User: I have a nanobody designed against a DUF3263 domain-containing protein from Actinomycetes. How does it sit on its target?

Starting nanobody: EVQLVESGGGLVQPGGSLRLSCAASGRTSSIRIMAWYRQAPGKGRELVAGIFSDGETDYADSVKGRFTISRDNAKNTLYLQMNSLRPEDTAVYYCAAYAWVPLGGDDGLYTYKSYWGQGTLVTVSS

Target: MTASPADSSGRPVAPSTGALGERGTHLLDFERAWWKYAGSKDEGIREQFGMSTTRYYQALNALLDDPAAMAYDALLVKRLRRERDRRQRERSARRLQGR

Folding the sequences together gives this model.
Amino acid sequence: MTASPADSSGRPVAPSTGALGERGTHLLDFERAWWKYAGSKDEGIREQFGMSTTRYYQALNALLDDPAAMAYDALLVKRLRRERDRRQRERSARRLQGR
Amino acid sequence: EVQLVESGGGLVQPGGSLRLSCAASGRTSSIRIMAWYRQAPGKGRELVAGIFSDGETDYADSVKGRFTISRDNAKNTLYLQMNSLRPEDTAVYYCAAYAWVPLGGDDGLYTYKSYWGQGTLVTVSS
């Protein structure tokens, strides 16, 4: 593992939001916490990001495949990937059953 | 659709225990998070504890060490074991479930829809 570059103060700089960006870290933090405040997820997306639900999930899906997201919060990203896979399997099974 | 029915509330003395139950029925296979919230008179609804489908849990600081959330997947039932109860735990306790819902089309996009029970009253009175 290579050492992080130092900042101007001489302190080592850990892998940070720079690789993932402020928007990326905000998206993952929201995914971790949105349900805790007893609110609508869609309303929170609008309030926190100013996005449509569709655009939000497009950004999130792209983020889940970014190695920087895994570095930021591996447990959350692994859970979100498993949930994505499960949803896809359930959708495929329903098509076979003739919804 | 998911239906949630809470039970187990009641009147208890400080230091006592209660176990709340929440029976889930309907299309429960898409539920990914279940949780207990509570609402005291004149206050907003606050998280008490939550559990993910993979078993990970989270607790409000005020209940850590006293309350335990668990889920029996075979019975589709969520539990809250409440020990060492205090007067400030007095509230209506609500069960909630969050299930994925497709946004439409075949693009794999989703959101979460919330389902709520009617609540069960817990009164802790000296």

Expert: All structures and binding outcomes here are predicted, not measured. Numbering runs sequentially along each chain, without an antibody scheme.

The nanobody covers a mostly helical surface. Its Ile33, Ala35, Leu47, Phe52, Asp58 and Tyr98 gather around target Trp35, while its Tyr98 and Tyr112 meet target Trp34. Acidic residues in its CDR2 loop pair with target Lys36, Arg79 and Arg82, and CDR3 extends toward target Tyr57 and Arg87. This design is the first template, and any mutant that improves on the template takes its place.

User: What does p.Ile33Ala do?

Expert: Binder Ile33, in CDR1, rests against target Trp35. The replacement is predicted to be damaging and is dropped. Alanine still reaches that ring but probably covers less of it. Elsewhere, binder Asp54 loses its salt bridge to target Arg79, and binder Trp116 leaves target Ala38.

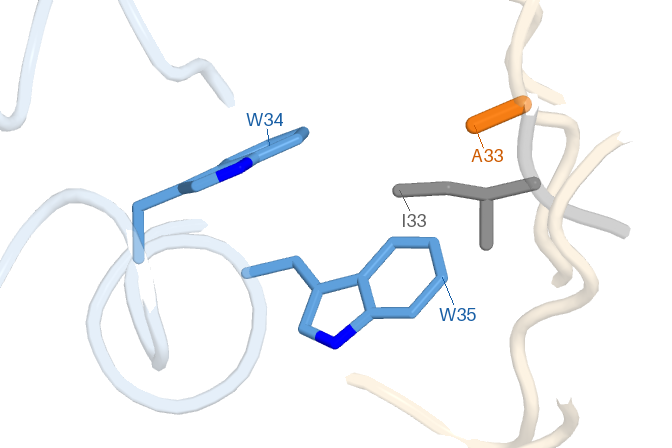
Replacement p.Ile33Ala, with the old side chain gray, the new one orange, and target Trp34 and Trp35 blue. Here and below, any dashes link polar atoms that lie close in one sampled model; some don't hold up in repeat predictions, and the text doesn't count them.

User: What about p.Ala35Arg with p.Gly105Ala?

Expert: Ala35 in CDR1 lies against target Trp35, and Gly105 in CDR3 only grazes target Arg91. The pair is predicted to destabilize the complex severely, so the template stands. No reliable pose emerges. Arginine may be too bulky beside the tryptophan, but neither replacement is isolated.

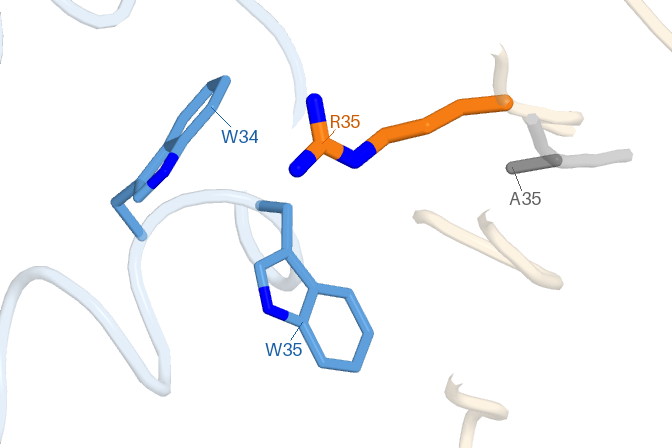
Replacement p.Ala35Arg beside target Trp34 and Trp35.

User: And p.Ser53Asp with p.Leu109Gly?

Expert: Ser53 in CDR2 hydrogen-bonds to target Glu83, while Leu109 in CDR3 leans on target Thr54, Tyr57 and Gln58. Predicted affinity increases, and this mutant becomes the template. Binder Asp53 forms a salt bridge with target Arg86, though it sits near the like-charged target Glu83. Binder Gly109 just brushes target Arg91, and binder Tyr110 gains a hydrogen bond to target Arg87. The new charge pair, a more flexible loop, or both could be responsible.

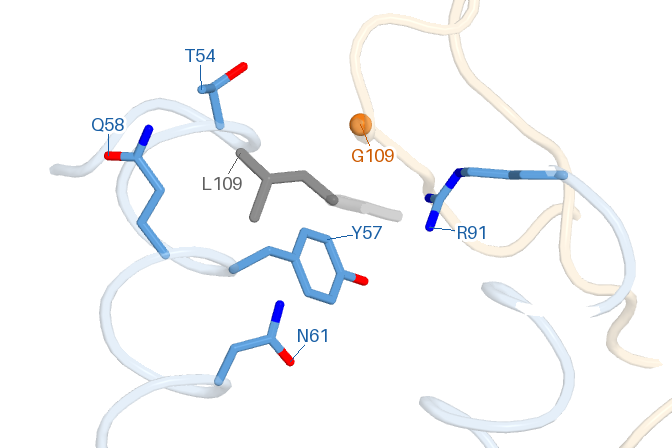
Replacement p.Leu109Gly with target Thr54, Tyr57, Gln58 and Arg91.

User: How does p.Arg32Gly with p.Ala35Leu fare?

Expert: In CDR1, Arg32 lies along target Arg86 despite their shared charge and pairs with target Glu90, while Ala35 touches target Trp35. The predicted loss is large, and neither replacement is kept. Glycine makes no lasting target contact, and leucine still meets the tryptophan. The missing arginine contacts and crowding by leucine are both plausible causes.

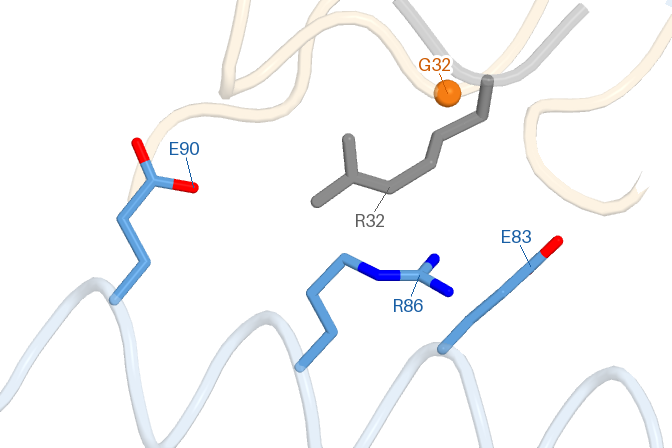
Replacement p.Arg32Gly near target Glu83, Arg86 and Glu90.

User: What happens with p.Asp58Gln?

Expert: Asp58 in CDR2 touches target Trp35 and forms a salt bridge with target Lys36. Predicted affinity decreases, so aspartate stays. Glutamine keeps the ring contact and offers the lysine a neutral hydrogen bond. Its longer side chain may fit less comfortably here.

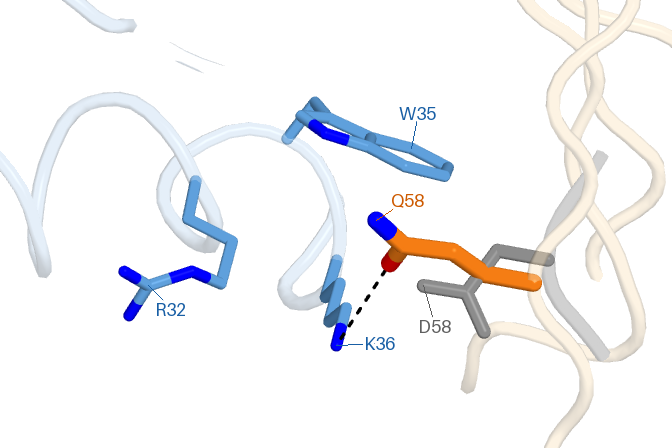
Replacement p.Asp58Gln with the target's Arg32, Trp35 and Lys36.

User: And p.Trp100Glu?

Expert: Trp100 in CDR3 lies against target Arg87, Glu90 and Arg94. The replacement is predicted to be advantageous and joins the template. Glutamate forms salt bridges with target Arg86 and Arg87 and rests against the latter. An acid probably suits this arginine-rich helix well enough to offset the nearby target Glu90 and the loss of binder Asp53's bridge to target Arg86.

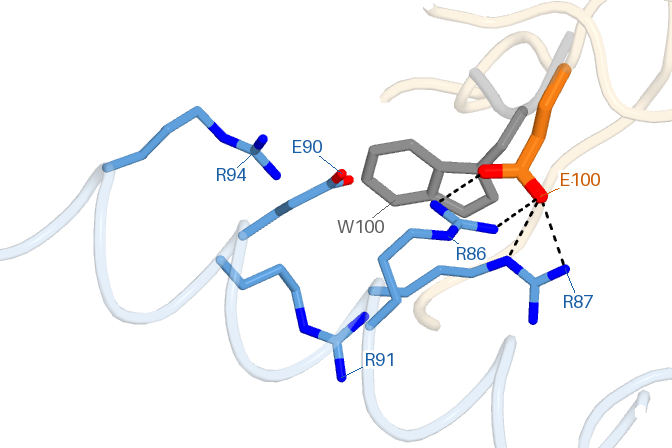
Replacement p.Trp100Glu facing target Arg86, Arg87, Glu90 and Arg94.

User: What comes of p.Ile33Trp with p.Tyr98Val?

Expert: Binder Ile33 touches target Trp35. Tyr98, in CDR3, contacts target Trp34 and Trp35 and hydrogen-bonds to the latter's backbone. This mutant is predicted to destabilize the complex and is set aside. Both new residues keep the ring contacts, but that hydrogen bond disappears and the nanobody shifts. Target Trp35 trades binder Leu47 for binder Tyr112, and binder Tyr110 loses its backbone hydrogen bond to target Tyr57. Redistributing bulk around the tryptophans probably disturbs the fit, though either replacement could be responsible.

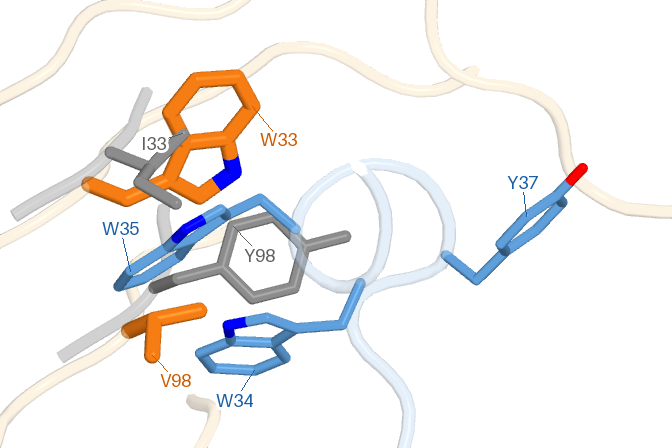
Replacements p.Tyr98Val and p.Ile33Trp around the target's Trp34, Trp35 and Tyr37.

User: What about p.Asp58Ser?

Expert: Binder Asp58 still meets target Trp35 and pairs with target Lys36. Serine is predicted to be tolerated, with no clear gain, so the template is unchanged. It keeps the ring contact and hydrogen-bonds to the lysine, suggesting that the salt bridge is dispensable. Glutamine makes the same contacts, so these do not explain the difference; size might.

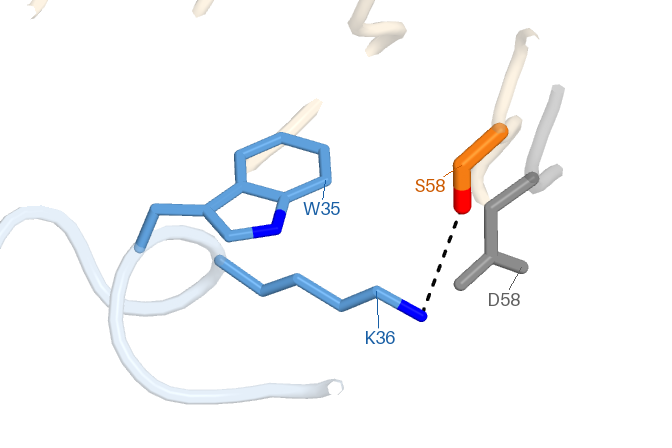
Replacement p.Asp58Ser beside target Trp35 and Lys36.

User: How does p.Tyr112Leu fare?

Expert: Tyr112 in CDR3 sits against target Trp34 and Lys41. Predicted affinity decreases sharply, and tyrosine is retained. Leucine reaches the same partners, but binder Tyr98 comes away from target Trp35, while binder Arg45 picks up target Ala38. The aromatic ring may help organize the neighboring packing in a way leucine cannot.

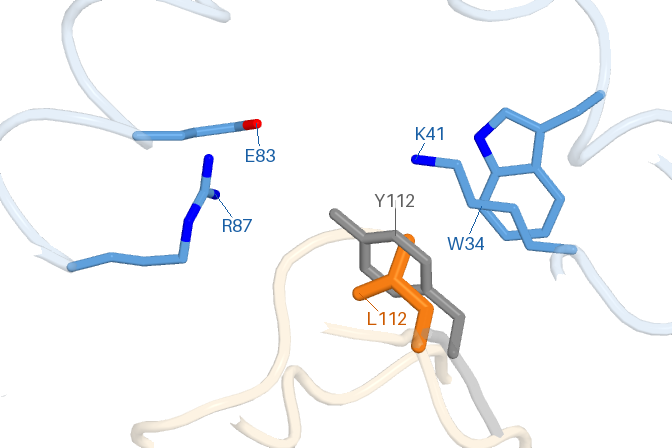
Replacement p.Tyr112Leu with target Trp34, Lys41, Glu83 and Arg87.

User: And p.Asp58Ser together with p.Gly109Tyr?

Expert: Binder Asp58 engages target Trp35 and Lys36, while binder Gly109 now skims target Tyr57. Predicted affinity is about the same, and neither replacement is adopted. Serine again hydrogen-bonds to the lysine, and tyrosine settles against target Thr54, Tyr57 and Gln58. Since serine alone is neutral, filling this patch seems to add little.

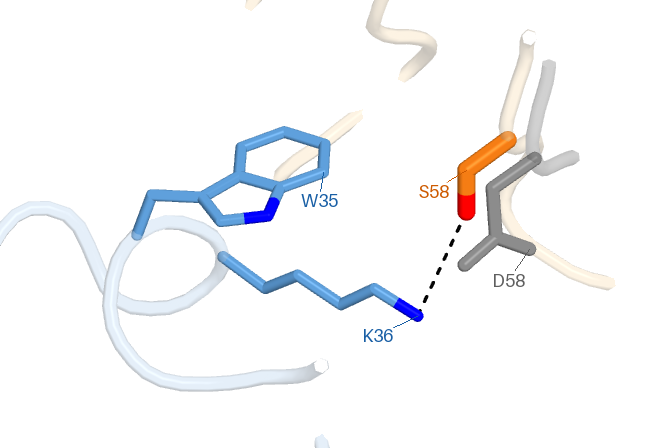
Replacement p.Asp58Ser next to target Trp35 and Lys36.

User: What does p.Tyr110Trp do?

Expert: Tyr110 in CDR3 nestles against target Tyr57 and Arg87, hydrogen-bonding to the arginine and, through its own backbone, to the tyrosine. The replacement is predicted to be highly damaging and is dropped. The pose moves, and of those contacts tryptophan keeps only the packing against target Arg87. Its larger ring probably cannot occupy the same space.

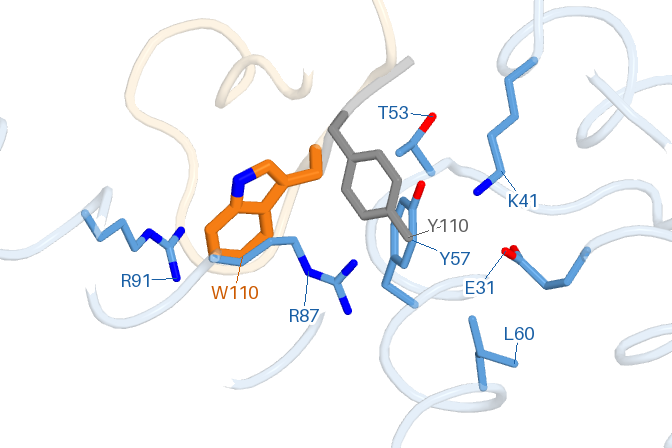
Replacement p.Tyr110Trp among target Tyr57, Leu60, Arg87 and Arg91.

User: What about p.Asp58Asn with p.Tyr112Arg?

Expert: Binder Asp58 contacts target Trp35 and Lys36, and binder Tyr112 contacts target Trp34 and Lys41. A large predicted loss leaves the template as it is. Asparagine keeps only the tryptophan contact. Arginine still meets target Trp34 and pairs with target Glu83, but brings positive charge close to target Lys41. Binder Tyr98 again parts from target Trp35. That resemblance to the leucine mutant points toward the missing tyrosine, although asparagine may contribute.

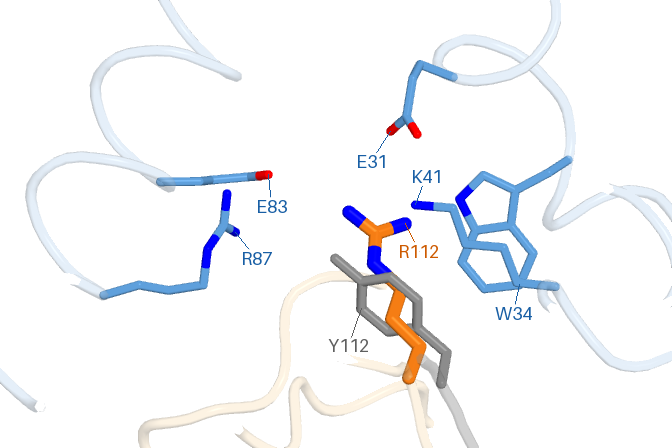
Replacement p.Tyr112Arg near target Trp34, Lys41 and Glu83.

User: And p.Tyr110Lys?

Expert: Binder Tyr110 has both packing and hydrogen bonds with target Tyr57 and Arg87. Lysine is predicted to destabilize the complex and is not kept. It preserves the packing and backbone bond and adds a salt bridge to target Glu83, but loses the hydrogen bond to the arginine. A flexible, charged chain appears to be an incomplete substitute for the phenol ring.

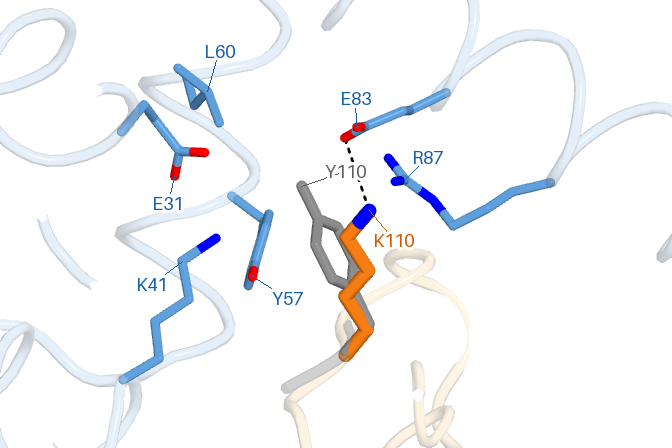
Replacement p.Tyr110Lys with target Tyr57, Glu83 and Arg87.

User: What happens with p.Arg32Lys and p.Tyr98Phe?

Expert: Binder Arg32 lies along target Arg86. Binder Tyr98 touches target Trp34 and Trp35 and bonds to the latter's backbone. Predicted affinity decreases, so both original residues stay. Lysine remains near the arginine's positive charge without packing against it, and phenylalanine keeps the ring contacts but lacks the hydroxyl for the hydrogen bond. Either loss could matter.

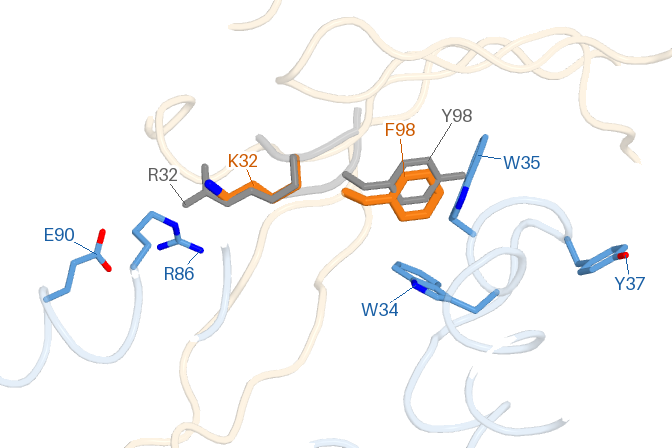
Replacements p.Tyr98Phe and p.Arg32Lys with target Trp34, Trp35, Arg86 and Glu90.

User: How about p.Asp54Tyr with p.Tyr110Met?

Expert: Asp54 in CDR2 pairs with target Arg82, and binder Tyr110 engages target Tyr57 and Arg87. The combination is predicted to be severely damaging and is discarded. Binder Tyr54 gives up the salt bridge for packing and a hydrogen bond with target Arg79. Methionine retains its position's packing and backbone bond, but not the hydrogen bond to target Arg87. The lost polar interactions may explain this, though their shares cannot be separated.

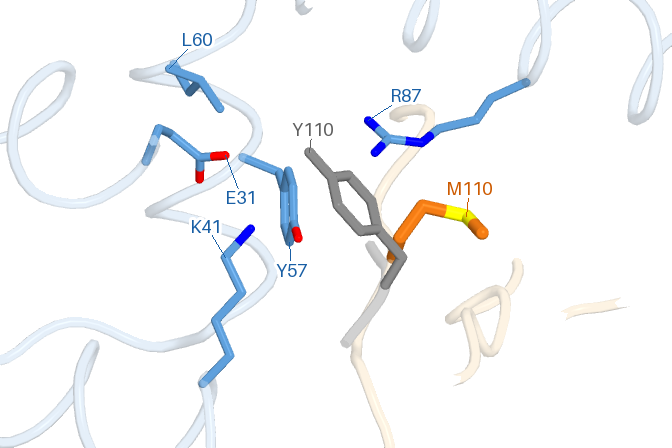
Replacement p.Tyr110Met beside target Tyr57, Leu60 and Arg87.

User: And p.Leu103Ile with p.Ser114Leu?

Expert: Both positions are in CDR3, where Leu103 hardly reaches target Thr53 and Ser114 has no consistent target partner. The pair is predicted to stabilize the complex and is carried forward. Isoleucine remains marginal, while binder Leu114 meets target Ala38. Binder Tyr110 and Tyr112 gain hydrogen bonds to target Arg91 and Arg87, respectively, although binder Glu100 stops packing against the latter. The added nonpolar contact or a resettled loop could explain the gain, so neither replacement gets sole credit.

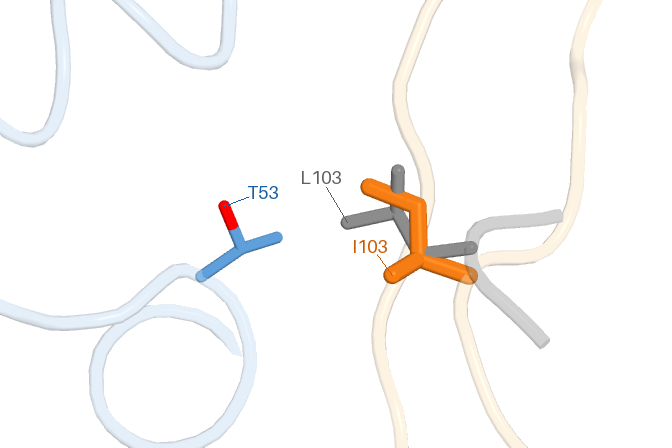
Replacement p.Leu103Ile near target Thr53.

User: Which design comes out best overall?

Expert: It carries p.Ser53Asp, p.Trp100Glu, p.Leu103Ile, p.Leu109Gly and p.Ser114Leu. Its predicted gain over the start is large, and its interface is modelled with confidence.

Final nanobody: EVQLVESGGGLVQPGGSLRLSCAASGRTSSIRIMAWYRQAPGKGRELVAGIFDDGETDYADSVKGRFTISRDNAKNTLYLQMNSLRPEDTAVYYCAAYAEVPIGGDDGGYTYKLYWGQGTLVTVSS

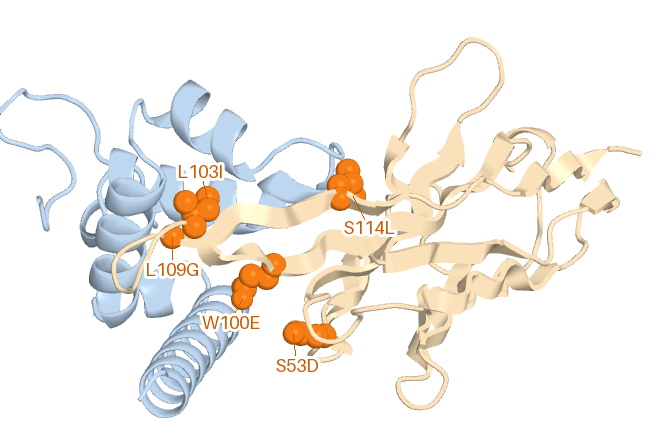
The whole final complex, with the target pale blue, the binder pale orange, and side chains that differ from the start as orange spheres.

User: So what does this target want from a binder?

Expert: The predictions favor a close fit around target Trp34 and Trp35, with isoleucine at binder position 33 and tyrosine at 112. Paired replacements also suggest keeping binder Ala35 small and retaining binder Tyr98 with its hydroxyl. Against target Tyr57 and Arg87, binder position 110 favors tyrosine over tryptophan or lysine, and possibly methionine.

Around that core, the favored design presents acids to basic residues. Binder Glu100 faces target Arg86 and Arg87, and binder Asp54 and Glu56 pair with target Arg82 and Arg79, though only Glu100 has the support of a single replacement. Binder Arg32, which pairs with target Glu90, and a nonpolar residue at binder position 114 may also help. There is some freedom at binder position 58, which accepts aspartate or serine, and at 109, which accepts glycine or tyrosine.

The predictions argue against glutamine at binder position 58, against crowding or uncovering target Trp35, and against trading the binder's interface tyrosines for other side chains, even ones that offer a new salt bridge.